Fitting a nanobody to the acidic strands and helical face of a HicB-like antitoxin

This site posed two chemical problems at once. A stretch of strands and loops carried several carboxylates beside small nonpolar patches, while a neighbouring helix offered leucine and tyrosine side chains. A binder had to cover the greasy surface without leaving the nearby charges stranded. The target was a HicB-like antitoxin domain-containing protein from the Terrabacteria group, possibly just one domain of it, and the binder was a nanobody. None of these binders was made or assayed, so every structure and binding effect here is a prediction.

Target sequence: MRRFAVVLTPDLQDGGYVVTVPSLPGCVTEGDTVEEALANAKDAIALYLQYLNDKGEVPPLDPQSIVATVEVD

Starting nanobody: QVQLAESGGGLVQPGGSLRLSCSASGGSAEILKVGWYRQAPGKQRELVASILLVEGGITNYADSVKGRFTISRDNVEKRVYLEMNNLKPEDTAVYYCNALTETTKYWGQGTQVTVSS

In silico complex, binder last:
């Protein structure tokens, strides 16, 4: 079982969410709800990993990433 | 803001072919993914094909169009195409181009594809 951090960003113009995957550069999808966005993210990640495998590239391991926020003045 | 323009729709007989084109203008945000969706009257909008704009391109297709439709990109003209072959009456719908940035989804106005004898 592999884990990937995902970031859901609300789309303030169209509604719903855009989903990005920090460990997979350029991997993006969307969904109208959080549940749909997460389901679509699983599919997008699977395709990205298949693409890497087909190219003979080693997919990133789950580094147990931490997502945090910091304040900047 | 990003504006999407579709072209290439029309009326075609069953078994025929069409090529849809999607181009983007306006806005400075990087487009990461382009998709084609379609919606027939009284039905939900469904994904037809998408291409993730990483090097090489990662494509995805609905089962109903695999082997008949091909999504591709032209980096010189900065366009994304949907080549539709062996068209069937059930492919009749309005086809929408969709583009994703890191934060925002954009939609075109749609182009009608009608497959009728």

Residues are numbered sequentially along each chain, not by an antibody scheme. In the starting model, the nanobody's CDR3 lay along the target's strands and acidic loops, CDR1 touched the target's Val28, and CDR2 reached the helix at Tyr48 and Tyr51. Every mutation was in the nanobody, and each mutant was compared with the parent, meaning the best design up to that point.

Mutant 1. Changing leucine 100 to serine in CDR3 left predicted binding about the same. The leucine had rested on the target's Val28, Thr29 and Glu30, whereas serine made a hydrogen bond to Glu30. The binder's Lys33 and Lys105 gained salt bridges to Glu30 and Asp11, respectively, while its Leu52 lost its packing. The new polar contacts may have offset the lost nonpolar ones. The starting design remained the parent.

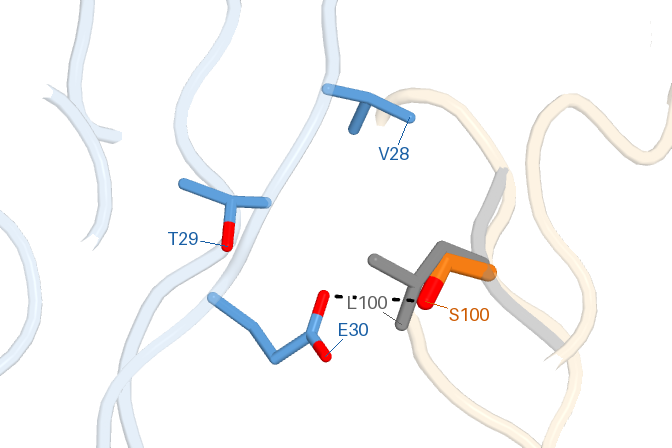
Leucine 100 to serine, with the old side chain in gray, the new one in orange and the target's Val28, Thr29 and Glu30 in blue. Dashes in these pictures mark polar contacts in a single prediction; a bond that most other predictions lack is treated as absent in the text.

Mutant 2. With leucine 52 changed to isoleucine in CDR2, the nanobody was predicted to bind better. Leucine had packed against the target's Gly26, Cys27 and Tyr48, yet isoleucine only grazed Gly26 and Val28. The binder's Lys33 gained a hydrogen bond to the target's Thr29, and its Val54 left Gly26. These contacts did not clearly explain the gain, though branching closer to the backbone may have let the neighbouring residues settle more favourably. This mutant became the parent.

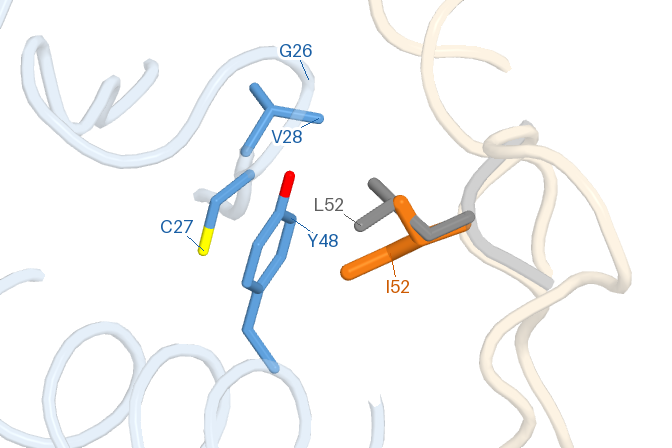
Leucine 52 to isoleucine, shown with the target's Gly26, Cys27, Val28 and Tyr48.

Mutant 3. Serine 28 to threonine, in CDR1, made no real difference to predicted binding. Neither residue kept up a contact with the target, so the added methyl group presumably had nothing to act on. The parent was kept.

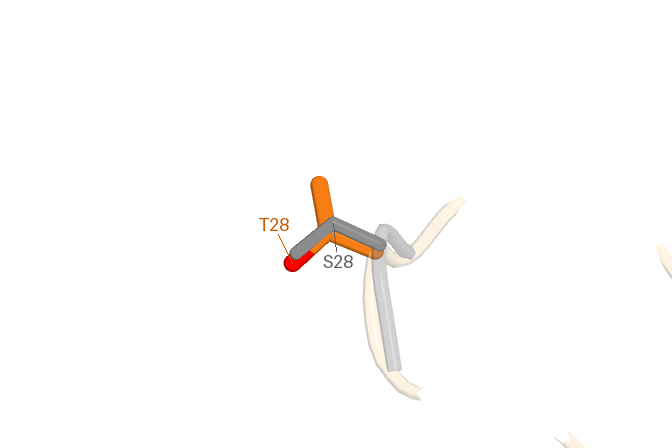
Serine 28 to threonine, with no target residue near enough to be drawn.

Mutant 4. Mutating lysine 105 to asparagine in CDR3 caused a large predicted loss. The lysine had formed salt bridges with the target's Asp14 and Glu30, lain against Asp11, and hydrogen bonded to the backbone of Gly15. Its own backbone also bonded to Asp11. The mutant could not be placed reliably on the target, so its contacts were unknown. A short, neutral amide probably lacked both the reach and the charge to serve this cluster of carboxylates. Lys105 stayed.

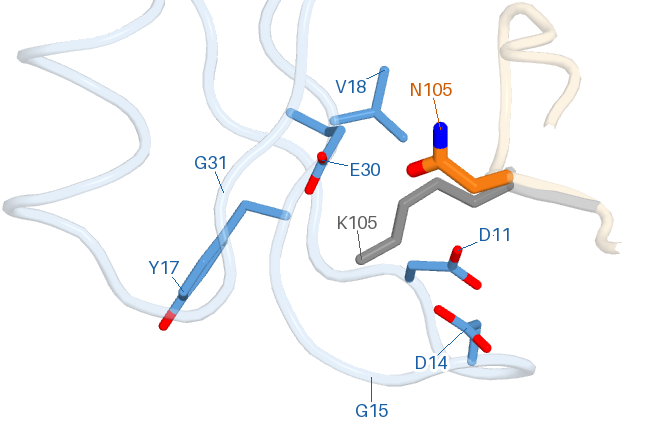
Lysine 105 to asparagine, laid onto the parent's pose among the target's Asp11, Asp14, Gly15 and Glu30.

Mutant 5. Isoleucine 58 to tryptophan, in CDR2, was predicted to bind far worse. Isoleucine had nestled against Leu47, Tyr48 and Tyr51 on the target's helix, and with tryptophan no dependable binding arrangement emerged. An indole is hydrophobic too, so the likely trouble was its size and flat shape in a spot that suited a compact side chain. The mutation was dropped.

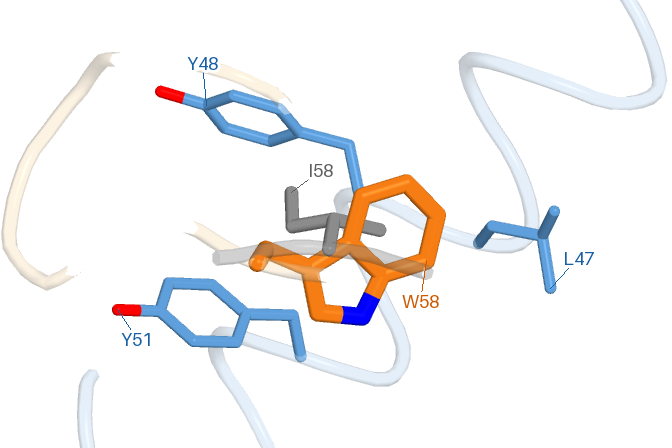
Isoleucine 58 to tryptophan beside the target's Leu47, Tyr48 and Tyr51.

Mutant 6. Predicted binding held about level when threonine 104 in CDR3 was changed to valine. Threonine had leaned on the target's Gln13, while the similarly shaped valine just brushed Asp11 and Val18. Next door, the binder's Lys105 traded its salt bridge with Glu30 for one with Asp11 and stopped packing against that aspartate. The threonine hydroxyl appeared dispensable, but removing it brought no advantage, and the parent stood.

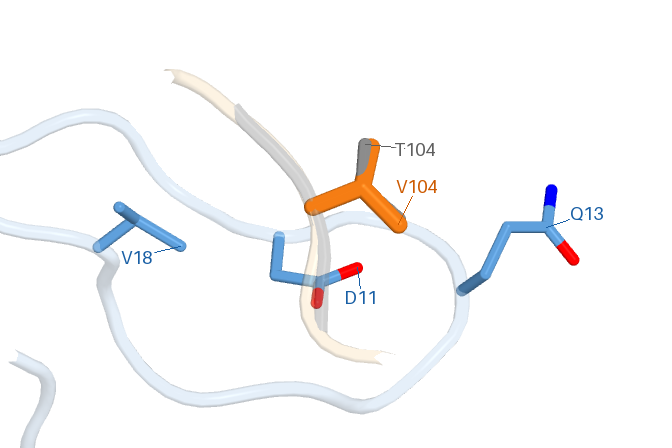
Threonine 104 to valine near the target's Asp11, Gln13 and Val18.

Mutant 7. Leucine 100 to phenylalanine gave a large predicted loss. The ring sat on the same target residues as leucine, Val28, Thr29 and Glu30, but its surroundings shifted. The binder's Lys33 exchanged its hydrogen bond to Thr29 for one to the Val28 backbone, and Thr104 gained one to Asp11. Lys105 lost its packing on Asp11 and moved a salt bridge from Glu30 to that aspartate. The extra bulk may have disturbed the fit of CDR3, although a similar lysine shift had been harmless in mutant 6. Leucine was retained.

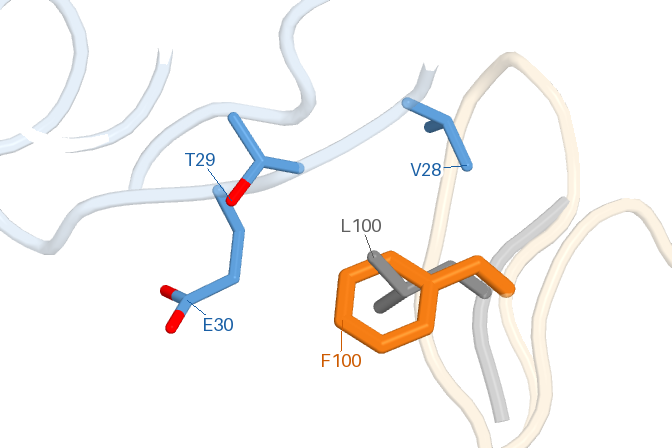
Leucine 100 to phenylalanine against the target's Val28, Thr29 and Glu30.

Mutant 8. Replacing isoleucine 58 with asparagine left the nanobody predicted to bind far worse. The isoleucine's contacts with the target's Leu47, Tyr48 and Tyr51 gave way to a complex too uncertain to interpret. Asparagine is much nearer to isoleucine in size than tryptophan is, but it is polar. Together, the two mutants suggested that this helical patch needed both moderate size and a nonpolar surface. The parent did not change.

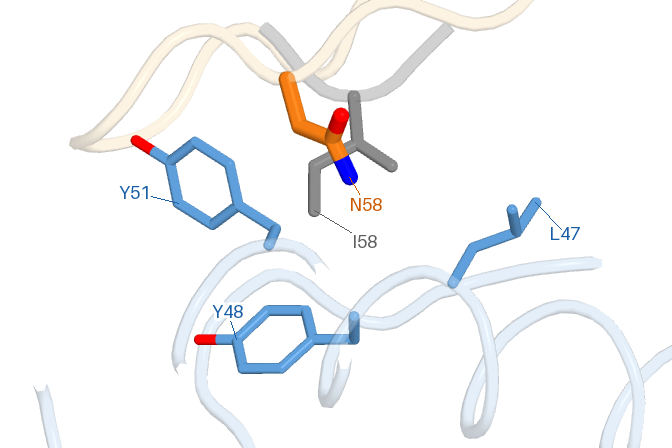
Isoleucine 58 to asparagine, with the target's Leu47, Tyr48 and Tyr51.

Mutant 9. Lysine 33 to arginine, in CDR1, produced a large predicted gain. Lysine had packed on the target's Val28 and hydrogen bonded to Thr29, whereas arginine made only glancing contact with Val28, Thr29 and Glu30. Meanwhile the binder's Lys105 added packing on Tyr17 and a hydrogen bond to the Gly31 backbone, and its Thr104 came away from Gln13. Arginine's own contacts did not account for the gain. It may have acted indirectly, keeping a positive charge near the acidic strand while letting Lys105 seat more fully. This mutant, carrying Ile52 and Arg33, became the parent.

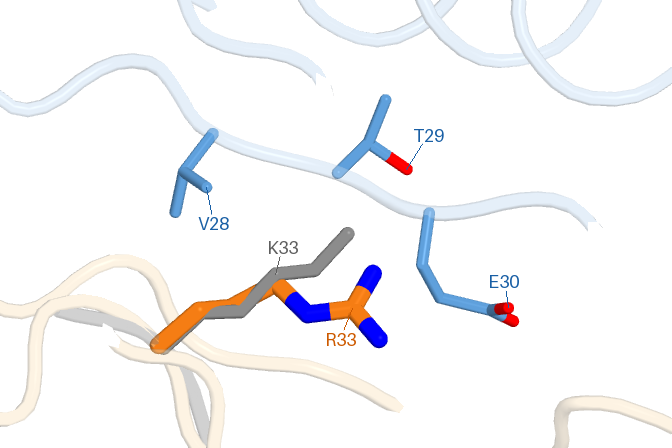
Lysine 33 to arginine next to the target's Val28, Thr29 and Glu30.

Mutant 10. Threonine 103 to asparagine, in CDR3, was predicted to bind about as well as the parent. Both side chains rested on the target's Thr9, though the binder's Glu102 lost touch with Thr20 in the mutant. The Thr9 contact apparently did not depend on threonine's particular shape. The mutation was not carried forward.

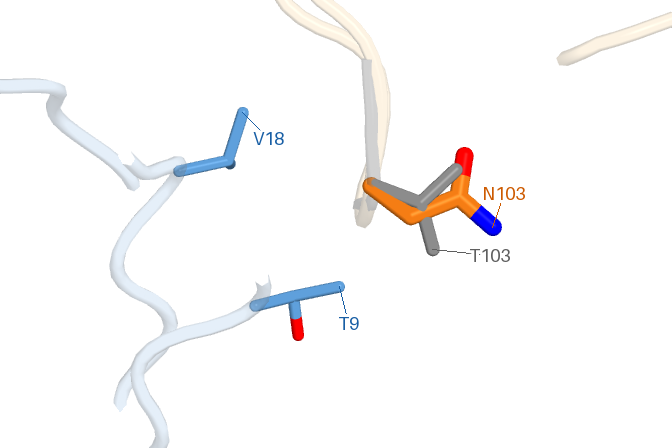
Threonine 103 to asparagine near the target's Thr9 and Val18.

Mutant 11. A predicted loss followed the change of isoleucine 52 to phenylalanine. Isoleucine had only skimmed the target's Gly26, Cys27 and Val28, while the ring pressed on Val28 and reached Ala44. Both leucine and phenylalanine thus made firmer contact than isoleucine and fared worse. One reading is that a side chain projecting further here hindered the fit of the rest of the interface. Ile52 stayed.

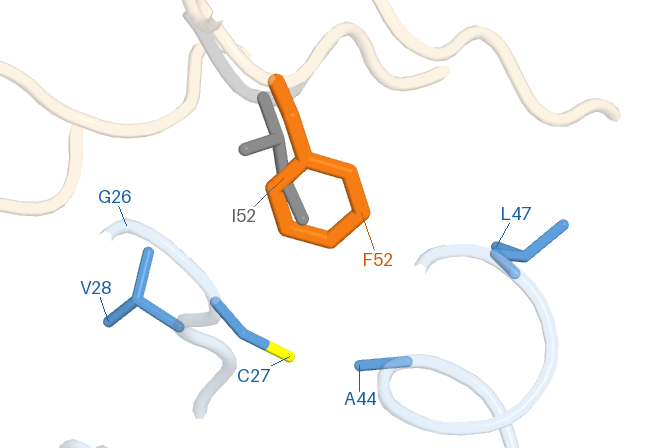
Isoleucine 52 to phenylalanine among the target's Gly26, Cys27, Val28, Ala44 and Leu47.

Mutant 12. Shortening threonine 103 to serine had little effect on predicted binding. Packing on the target's Thr9 gave way to faint contacts with Thr9, Pro10, Asp11 and Val18. With asparagine also tolerated, the position seemed indifferent among these small polar residues. The parent was kept.

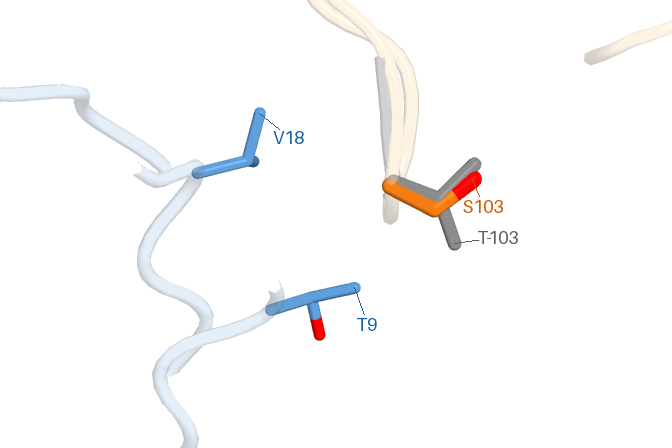
Threonine 103 to serine, shown with the target's Thr9 and Val18.

Mutant 13. The mutant with leucine 100 changed to aspartate was predicted to bind far worse. Leucine had covered the target's Val28, Thr29 and Glu30, and no trustworthy placement was found for the mutant. Polarity alone was an unlikely cause, since serine had been tolerated in the starting design. More probably, the new carboxylate was repelled by Glu30 and was costly to bury beside Val28. The mutation was discarded.

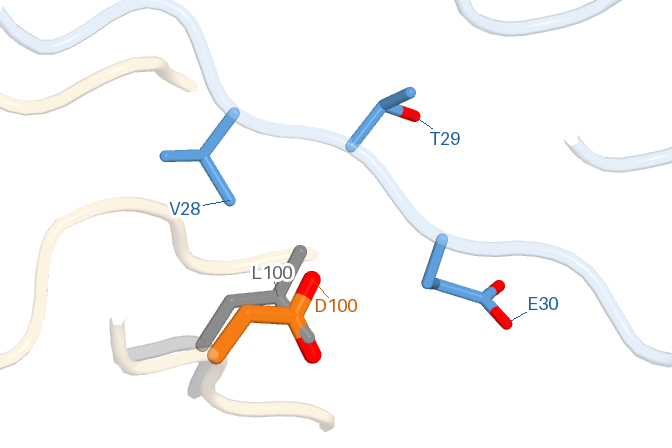
Leucine 100 to aspartate beside the target's Val28, Thr29 and Glu30.

Mutant 14. Threonine 104 to serine brought neither a predicted gain nor a loss. In this parent the threonine made only marginal contact with the target's Asp11 and Val18, and serine did the same. Valine had earlier replaced the hydroxyl and serine now removed the methyl, so neither group seemed to contribute much. Thr104 remained.

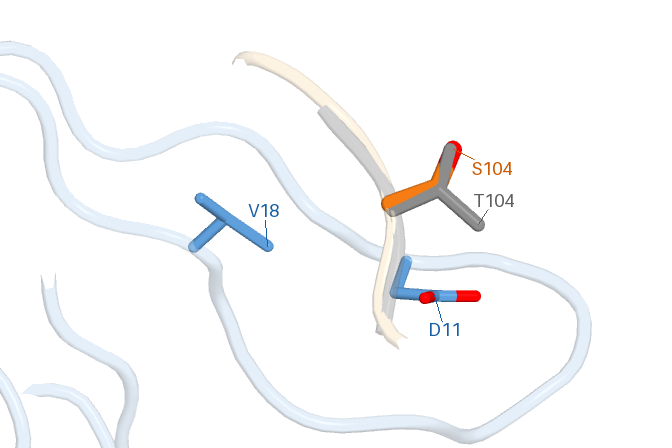
Threonine 104 to serine near the target's Asp11 and Val18.

Mutant 15. Leucine 100 to phenylalanine, this time in the parent carrying Arg33, gave a large predicted loss. The ring again occupied leucine's place on the target's Val28, Thr29 and Glu30. The binder's Arg33 gained packing on Val28 and a hydrogen bond to Thr29, and its Thr104 returned to Gln13. However, Lys105 lost its packing on Asp11 and Tyr17 and its salt bridge to Glu30. The same result in two parents strengthened the inference that the ring was too bulky for CDR3 to sit properly. Leucine stayed.

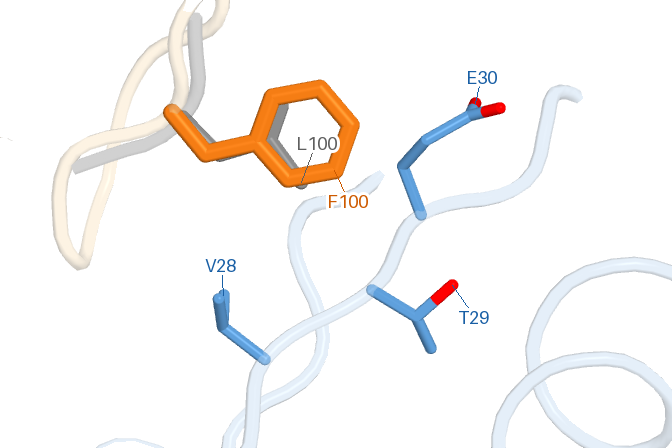
Leucine 100 to phenylalanine, with the target's Val28, Thr29 and Glu30.

Mutant 16. With lysine 105 mutated to isoleucine, the nanobody was predicted to bind worse. By now the lysine had salt bridges to the target's Asp14, Glu30 and Asp32, plus hydrogen bonds to Asp11 and the backbones of Gly15 and Gly31. Isoleucine made none of these and simply packed on Asp11, Val18 and Glu30. The binder's Trp107 also lost its hydrogen bond to Asp14, while Arg33 settled onto Val28. The loss was milder than with asparagine in an earlier parent, perhaps because isoleucine could partly mimic lysine's hydrocarbon stem. Lys105 was retained.

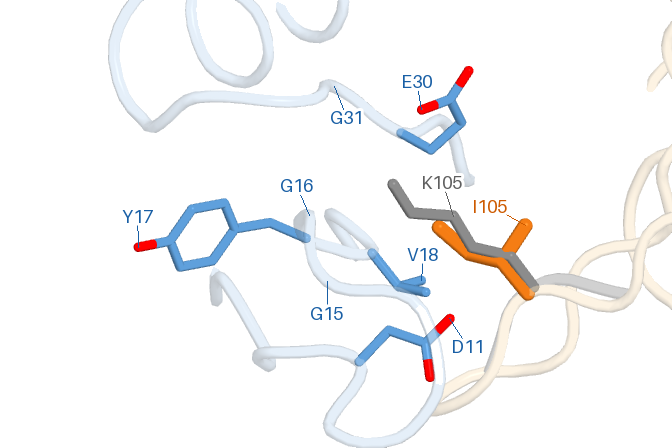
Lysine 105 to isoleucine among the target's Asp11, Gly15, Tyr17, Val18, Glu30 and Gly31.

Mutant 17. Glutamate 55 to aspartate, in CDR2, left predicted binding essentially unchanged. The shorter side chain gave up the salt bridge to the target's Lys55, while the backbone hydrogen bond to Tyr51 survived. That salt bridge was probably worth little, as is common for ion pairs that water can reach. The parent stood.

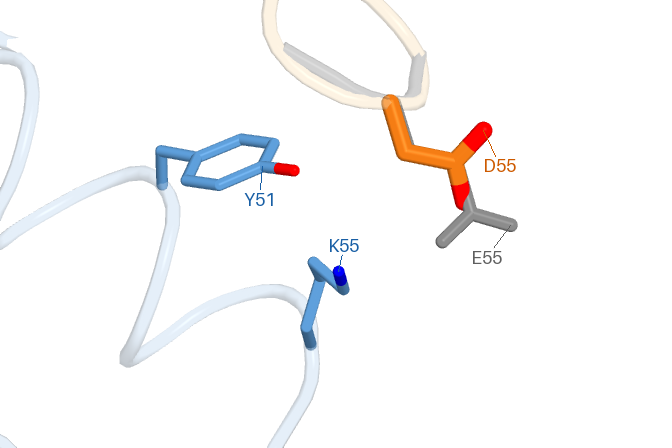
Glutamate 55 to aspartate beside the target's Tyr51 and Lys55.

Mutant 18. Changing leucine 100 to threonine resulted in a predicted loss. Threonine left the target's Val28, Thr29 and Glu30 and packed on Val18 instead. The binder's Arg33 moved onto Val28 and Thr29, and Thr104 hydrogen bonded to Asp11, but Glu102, Thr103 and Lys105 lost their packing on Thr20, Thr9 and Asp11, respectively. Threonine seemed to supply neither leucine's coverage nor the Glu30 hydrogen bond that serine had made, although serine was tried in a different parent. The mutation was not kept.

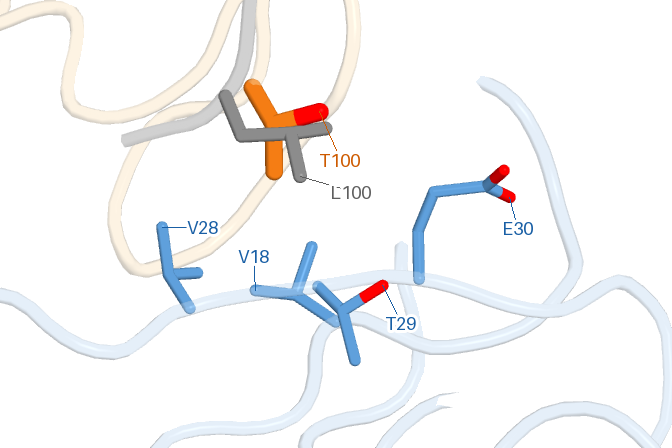
Leucine 100 to threonine, shown with the target's Val18, Val28, Thr29 and Glu30.

The best design overall was mutant 9, which combined leucine 52 to isoleucine with lysine 33 to arginine. It was predicted to bind far better than the starting nanobody, and its interface was modelled with confidence.

Final nanobody: QVQLAESGGGLVQPGGSLRLSCSASGGSAEILRVGWYRQAPGKQRELVASIILVEGGITNYADSVKGRFTISRDNVEKRVYLEMNNLKPEDTAVYYCNALTETTKYWGQGTQVTVSS

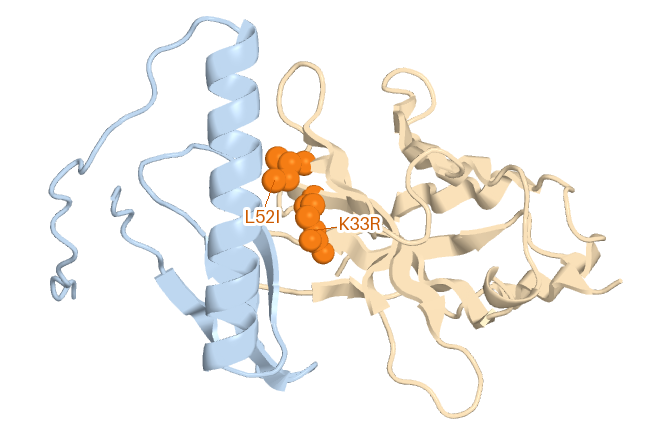
The whole final complex, with the target in pale blue, the binder in pale orange and the side chains that differ from the start as orange spheres.

For this target, the predictions favoured three anchors on the binder. Position 105 needed a long, positively charged side chain, here lysine, to meet the target's Asp14, Glu30 and Asp32. Position 58 needed a compact hydrophobe, here isoleucine, against Leu47, Tyr48 and Tyr51. Position 100 did best to keep leucine over Val28, Thr29 and Glu30, with serine the only tolerated substitute, and that in the starting design. Around them, arginine at 33 and isoleucine at 52 were preferred even though both touched the target only lightly. The framework's Tyr37 and Trp107 supplied hydrogen bonds to Glu30 and Asp14, but were never varied.

The binder's positions 28, 55, 103 and 104 accepted conservative changes with no predicted benefit. The things to avoid were aromatic bulk at 52, 58 or 100, a polar amide at 58, aspartate or threonine at 100, and loss of the positive charge at 105.